# Mutating a minibinder against a bacterial UspA domain-containing protein

The starting design is a 63-residue minibinder that lays its β-strands against a bacterial UspA domain-containing protein. All structures and binding outcomes here are computational estimates, and none has been measured.

Target sequence: MKSLNKILLNLDAAVESQHALDFAVFLAKNCSATIIAVNIVNKNVVTNLARFSDNSIAEIEVELEENGWRYLYDAEEKAKSQEARIVIIQEYGYPEQALPKLAAEYKVDMIIIGQNPQIRKDVVQGKIAEQLIEHAPCAVLVVN

Starting binder sequence: MKKPLEELKADFSLYLGGKKISVENNVKIYLEDIDDEYVERVIEFSNGVKWSHIRKKKDVKDI

The binder's second strand and the loop before it pair with the target's C-terminal stretch, with backbone hydrogen bonds from binder D11, S13 and Y15 to target N144, V142 and V140, respectively. Along this seam, binder F12 meets target F23, L141 and V143, binder L14 rests on target L141, binder Y15 covers target I133 and V142, and binder L16 touches target A139.

Nearby, binder E6, L8, A10, V27, I29, R41 and I43 face the target helix that carries F23, F26, N30 and C31. In the binder's sixth strand, K50 through H53 run alongside the target's N-terminal loop. Each step mutates the running best, which at first is this starting design, and is compared with it.

## Step 1: W51F

W51F ranks worse than the starting design and is dropped. The tryptophan, in the binder's sixth strand, spans target K2, S3, L4, M110 and A139. Phenylalanine keeps K2, L4 and M110 but no longer reaches S3 or A139. Binder H53 also loses its contacts with target S3 and L4, including a hydrogen bond to the L4 backbone. The larger indole ring probably bridges the target's N-terminal loop and sheet more fully, and may steady its neighbors as it does so.

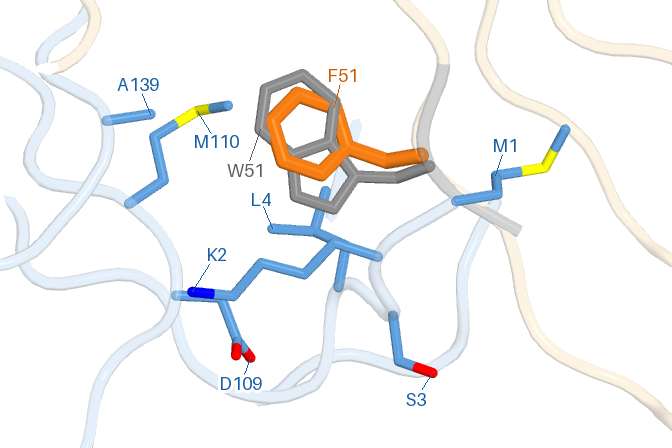
W51F is shown with the old side chain in gray, the new one in orange and target residues, including K2, S3, L4, M110 and A139, in blue. Only one of the repeated predictions is pictured each time, with dashes for its possible hydrogen bonds; some don't hold up in repeat predictions, and the text doesn't count them.

## Step 2: I29A

With I29A, predicted affinity is essentially unchanged, and the running best keeps I29. From the binder's fourth strand, isoleucine touches F26 and N30 on the target helix, while alanine reaches only N30. Elsewhere, binder E6 forms a salt bridge with target K29, and binder I43 meets target N30. Either these gains offset the loss, or this particular contact with F26 contributes little.

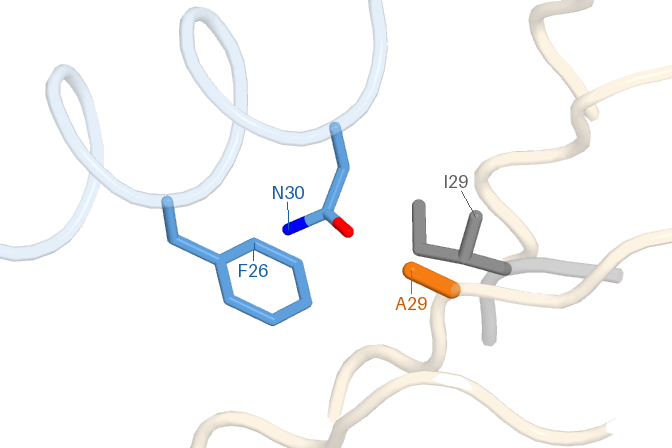
Binder mutation I29A appears beside target F26 and N30.

## Step 3: E6A

The modelled interface improves with E6A, which becomes the running best. Glutamate in the binder's first strand lies against target F26 and hydrogen-bonds to target N30. Alanine retains the F26 contact and gives up the hydrogen bond. Binder R41 gains a contact with target C31, but binder K50 parts from target M1, binder W51 from target L4, and binder S52 loses its backbone bond to target K2.

These contacts do not readily explain the gain. One possibility is that a methyl group is enough beside the F26 ring, and avoids the cost of confining a flexible, charged side chain there.

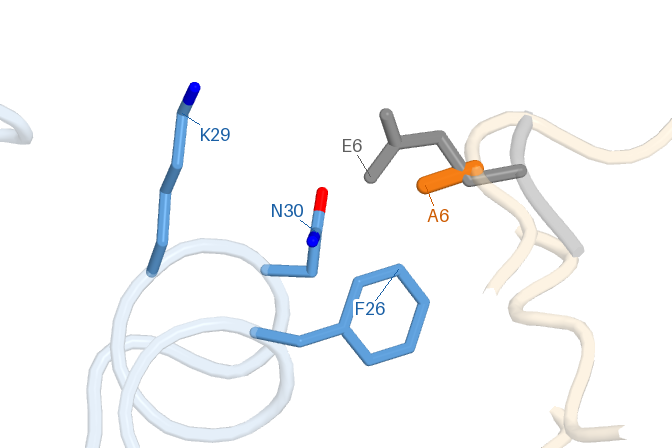
The close-up of E6A includes target F26, K29 and N30.

## Step 4: F12Y

F12Y is a poorer predicted binder than the running best, so F12 stays. At the start of the binder's second strand, both rings contact target F23, L141 and V143. The variant even adds contacts, from binder I43 to target L4 and from binder W51 to target S3 and L4, so lost packing does not account for the result. A plausible cause is tyrosine's hydroxyl, which would be partly removed from water among nonpolar side chains without gaining a hydrogen bond to the target.

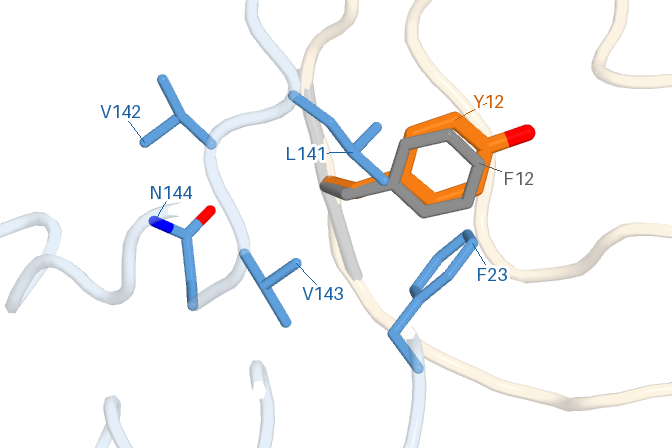
F12Y is drawn with target F23 and the stretch from L141 to N144.

## Step 5: L14D

Predicted affinity falls sharply with L14D, and the mutation is discarded. Leucine sits in the binder's pairing strand, against target L141. The aspartate variant cannot be placed reliably on the target, so its contacts are unknown. Putting a short, charged side chain against a hydrophobic one is likely to be costly, and aspartate is also a poor β-strand former.

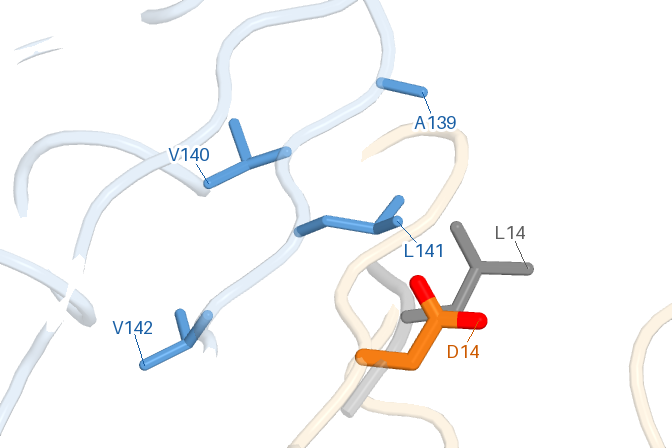
L14D is shown near target A139, V140, L141 and V142.

## Step 6: A6L

The calculation disfavors A6L, leaving alanine in the running best. Leucine keeps the contact with target F26 and extends to target N30. Binder W51 also regains target L4, and the backbone bond between binder S52 and target K2 returns. The added contacts therefore give no explanation for the decline. Since alanine outranks both glutamate and leucine, small size may matter more than hydrophobicity at this spot on the helix.

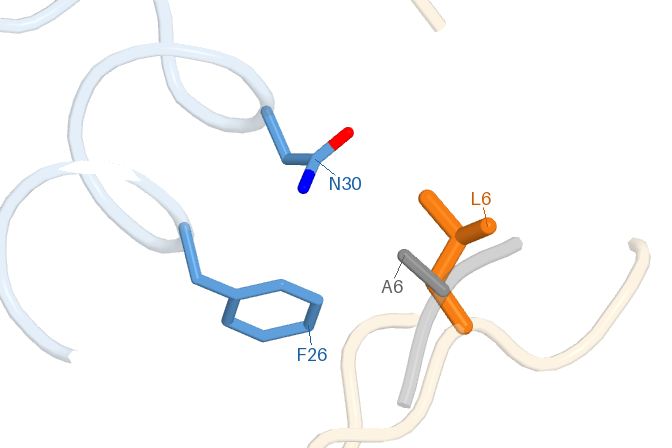
Target F26 and N30 accompany binder mutation A6L.

## Step 7: H53N

H53N ranks about level with the running best and is not carried forward. In the running best, this sixth-strand histidine touches target S3. Asparagine instead lies against target L4 and hydrogen-bonds to its backbone. Binder S52 recovers its backbone bond to target K2, while binder R41 loses target C31. The target's N-terminal loop seems to accept either polar side chain, exchanging one arrangement for another of similar value.

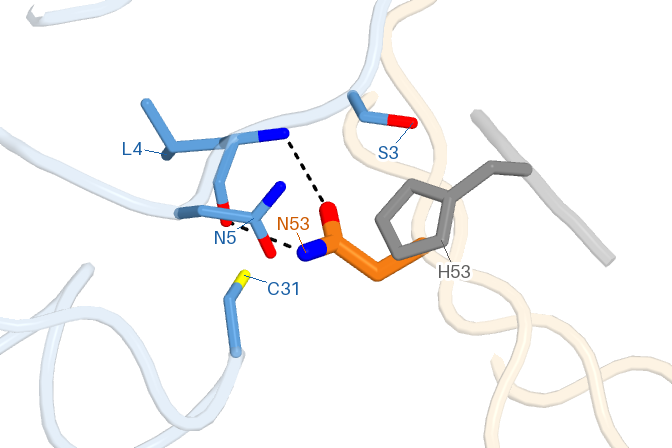
H53N is shown with target S3, L4, N5 and C31, with the old binder superimposed on the new pose.

## Step 8: D11P

Predicted affinity rises with D11P, which joins E6A in the running best. The position lies in the binder loop leading into the pairing strand. Proline preserves aspartate's backbone hydrogen bond with target N144 and also nestles against that residue. Binder I43 and W51 now reach target L4, and binder F45 reaches target M110, although binder F12 loses target V143.

Proline has no amide hydrogen to donate, but its carbonyl can still accept a hydrogen bond. Its ring restricts the backbone, which may hold the loop in a shape suited to strand pairing.

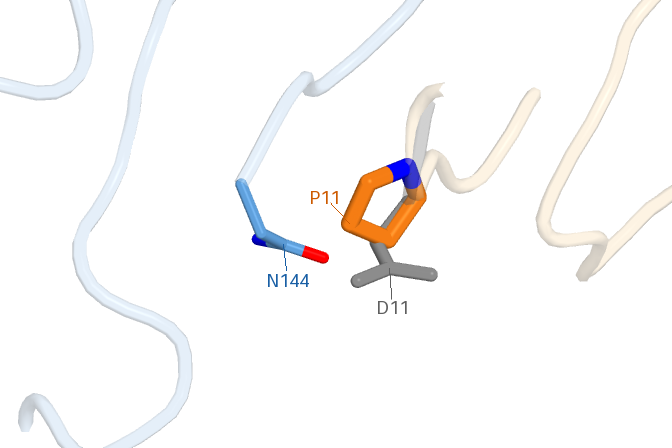
D11P is drawn next to target N144.

## Step 9: A6R

A6R ranks far worse, and the running best is unchanged. Alanine sits against target F26, whereas the arginine variant yields no dependable binding pose from which to read contacts. A long, charged side chain may be hard to accommodate against the helix. With glutamate, leucine and arginine all faring worse than alanine despite their different chemistry, a preference for small size is the simplest inference.

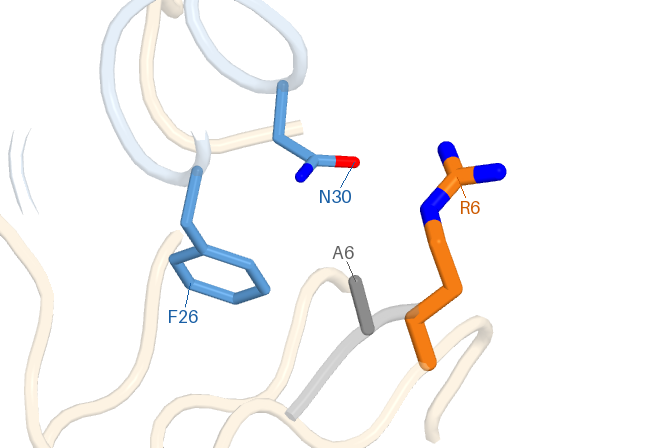
The A6R variant is overlaid on the earlier design's pose, with target F26 and N30 displayed.

## Step 10: I54F

I54F is a much poorer predicted binder and is set aside. Neither isoleucine nor phenylalanine makes a consistent contact with the target from this sixth-strand position, so the interface offers no direct explanation. The bulkier ring might disturb the binder's own packing and, through it, the strand that meets the target's N-terminus.

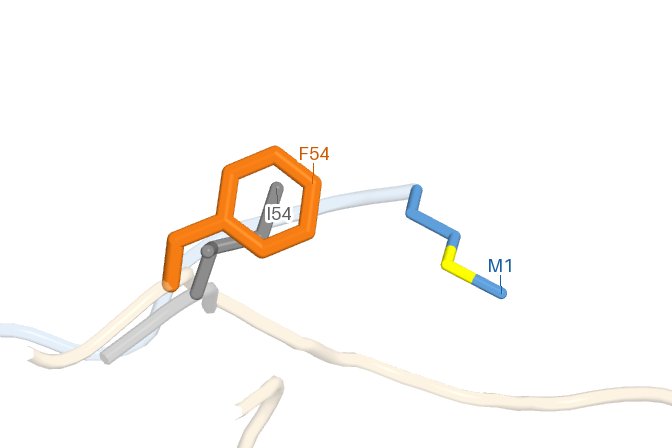
The view of I54F includes target M1.

## Step 11: R55V

The modelled interface deteriorates with R55V, so arginine is retained. Farther along the binder's sixth strand, R55 only grazes target S32, and valine has no persistent partner on the target. Binder F12 regains target V143. These small changes leave the cause uncertain, though a long polar side chain may suit the rim of the interface better than a short nonpolar one.

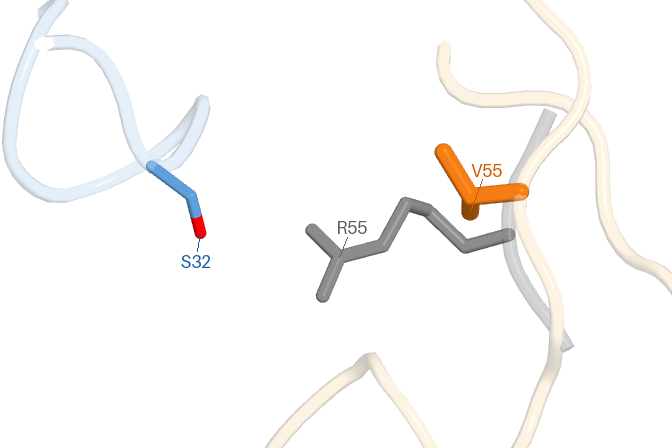
R55V appears alongside target S32.

## Step 12: Y15F

Y15F lowers predicted affinity and is not kept. In the binder's pairing strand, phenylalanine covers target I133 and V142 as tyrosine does, and the backbone bond to target V140 survives. The contacts do not distinguish the two. Tyrosine's hydroxyl may provide a favorable polar tip where the ring approaches solvent, but no specific target partner for it is seen.

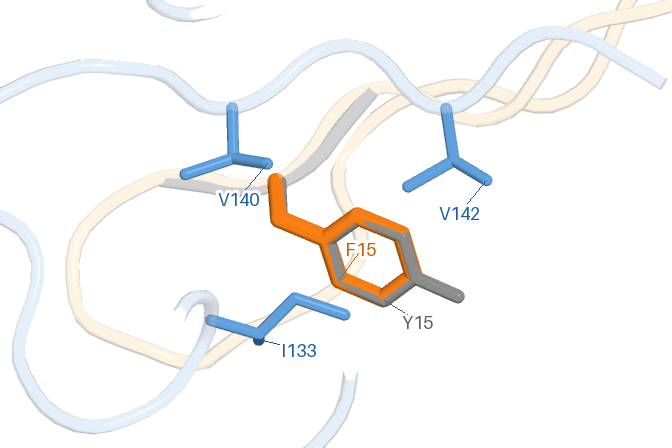
Y15F is shown with target I133, V140 and V142.

## Step 13: Y15G

The calculation strongly disfavors Y15G, and tyrosine again stays. Glycine maintains the backbone bond to target V140 but has no side chain to cover target I133 and V142. Binder F45 also loses target M110, while binder F12 picks up target V143. The drop is larger than with phenylalanine, suggesting that the ring supplies much of this position's value. Glycine's flexibility may weaken the strand as well.

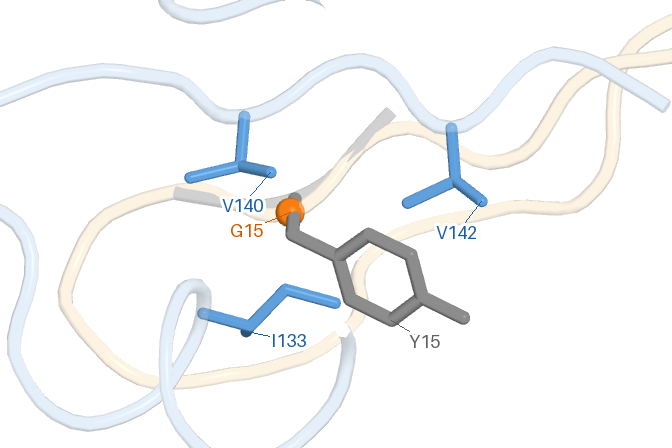
Target I133, V140 and V142 are drawn around binder mutation Y15G.

## Step 14: L14M

L14M ranks far below the running best and is rejected. Methionine contacts target L141, as leucine does, but the surroundings shift. Binder F12 gains target V143, binder I43 gains target L27, and binder S52 forms a backbone bond with target L4. Meanwhile, binder R41 loses target C31 and binder F45 loses target M110.

This exchange does not clearly explain so large a decline. Taken with L14D, it suggests that the site depends on leucine's branched shape as well as its nonpolar character.

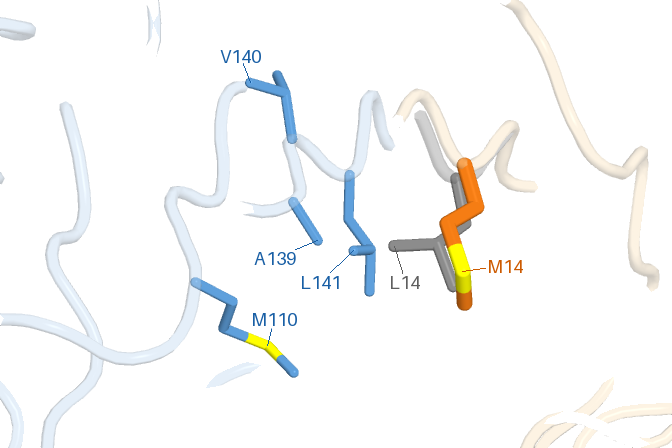
The close-up of L14M includes target M110, A139, V140 and L141.

## Step 15: S13E

Predicted affinity holds roughly steady with S13E, and the running best keeps serine. Both residues make the same backbone hydrogen bond with target V142, and no other contact changes. Side chains alternate between the faces of a β-strand, so this one probably points away from the patch occupied by binder F12 and L14. That would explain its tolerance of added length and charge.

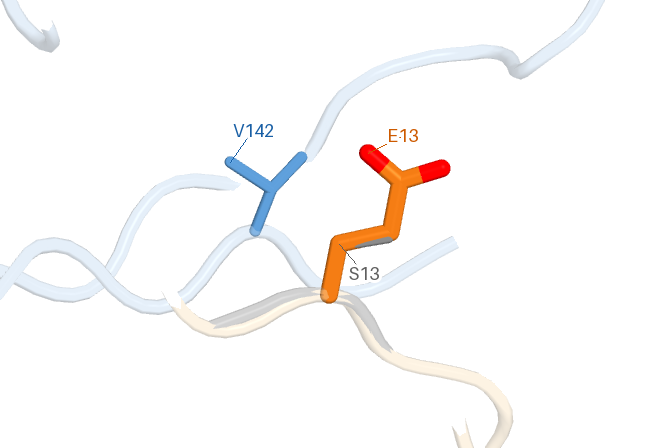
S13E is displayed beside target V142.

## Step 16: L16Q

L16Q is a better predicted binder and enters the running best alongside E6A and D11P. At the far end of the binder's pairing segment, glutamine touches target A139 just as leucine does, so the contacts leave the gain unexplained. The position may be partly exposed, in which case glutamine could preserve the modest contact while presenting a polar amide to water.

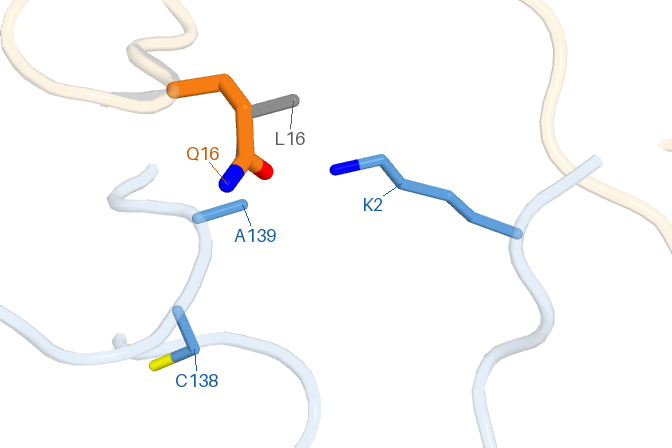
L16Q is shown with target K2, C138 and A139.

## Step 17: S52E

The modelled interface deteriorates greatly with S52E, and serine is retained. Either residue in the binder's sixth strand touches target M1 and forms a backbone bond with target K2. With glutamate, binder F45 loses target M110 and binder H53 loses target S3, while binder F12 gains target V143. The unchanged local contacts do not explain the size of the fall, but the longer, charged side chain may unsettle how this strand sits against the target's N-terminus.

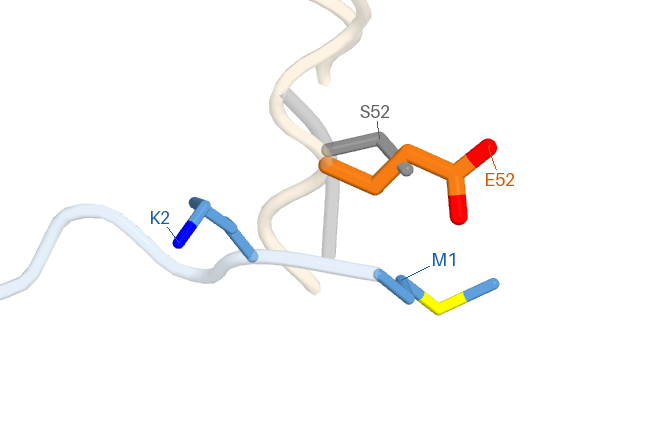
S52E appears with target M1 and K2.

## The resulting design: E6A, D11P and L16Q

The best design overall carries E6A, D11P and L16Q. It ranks far better than the starting design, and its interface is predicted with confidence.

Final binder sequence: MKKPLAELKAPFSLYQGGKKISVENNVKIYLEDIDDEYVERVIEFSNGVKWSHIRKKKDVKDI

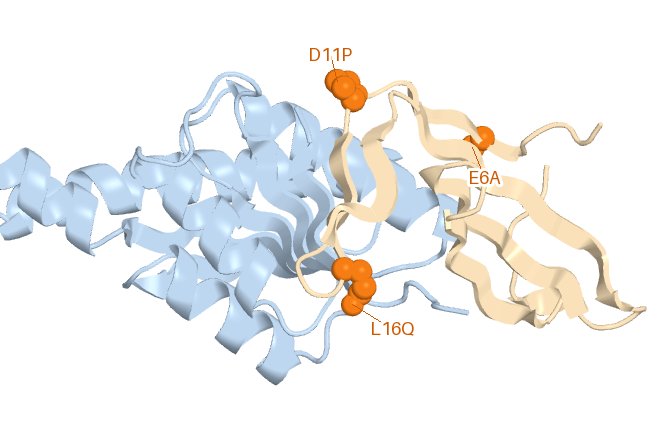
The whole final complex has the target in pale blue and the binder in pale orange, with the side chains changed by E6A, D11P and L16Q as orange spheres.

## What this target wants from a binder

The predictions favor a binder that pairs its backbone with target V140, V142 and N144 and covers the adjoining hydrophobic surface with well-fitted side chains. The preferred binder residues are phenylalanine at 12 against target F23 and L141, leucine at 14 against target L141, and tyrosine at 15 over target I133 and V142. Tryptophan at binder position 51 is favored for bridging the target's N-terminal loop to M110 and A139. Binder L8, A10, V27, R41 and I43 contact the target helix, and binder F45 meets target M110, though none of these is tested by mutation.

Around this core, the calculation prefers a small alanine at binder position 6, proline at 11 and a polar glutamine at 16. Binder positions 13, 29 and 53 tolerate the substitutions tried.

The predictions argue against larger side chains at binder position 6, a hydroxyl on the ring at 12, aspartate or methionine at 14, and trimming the aromatics at 15 or 51. In the binder's sixth strand they also disfavor glutamate at 52, phenylalanine at 54 and valine at 55, even though the last two positions have little or no direct contact with the target.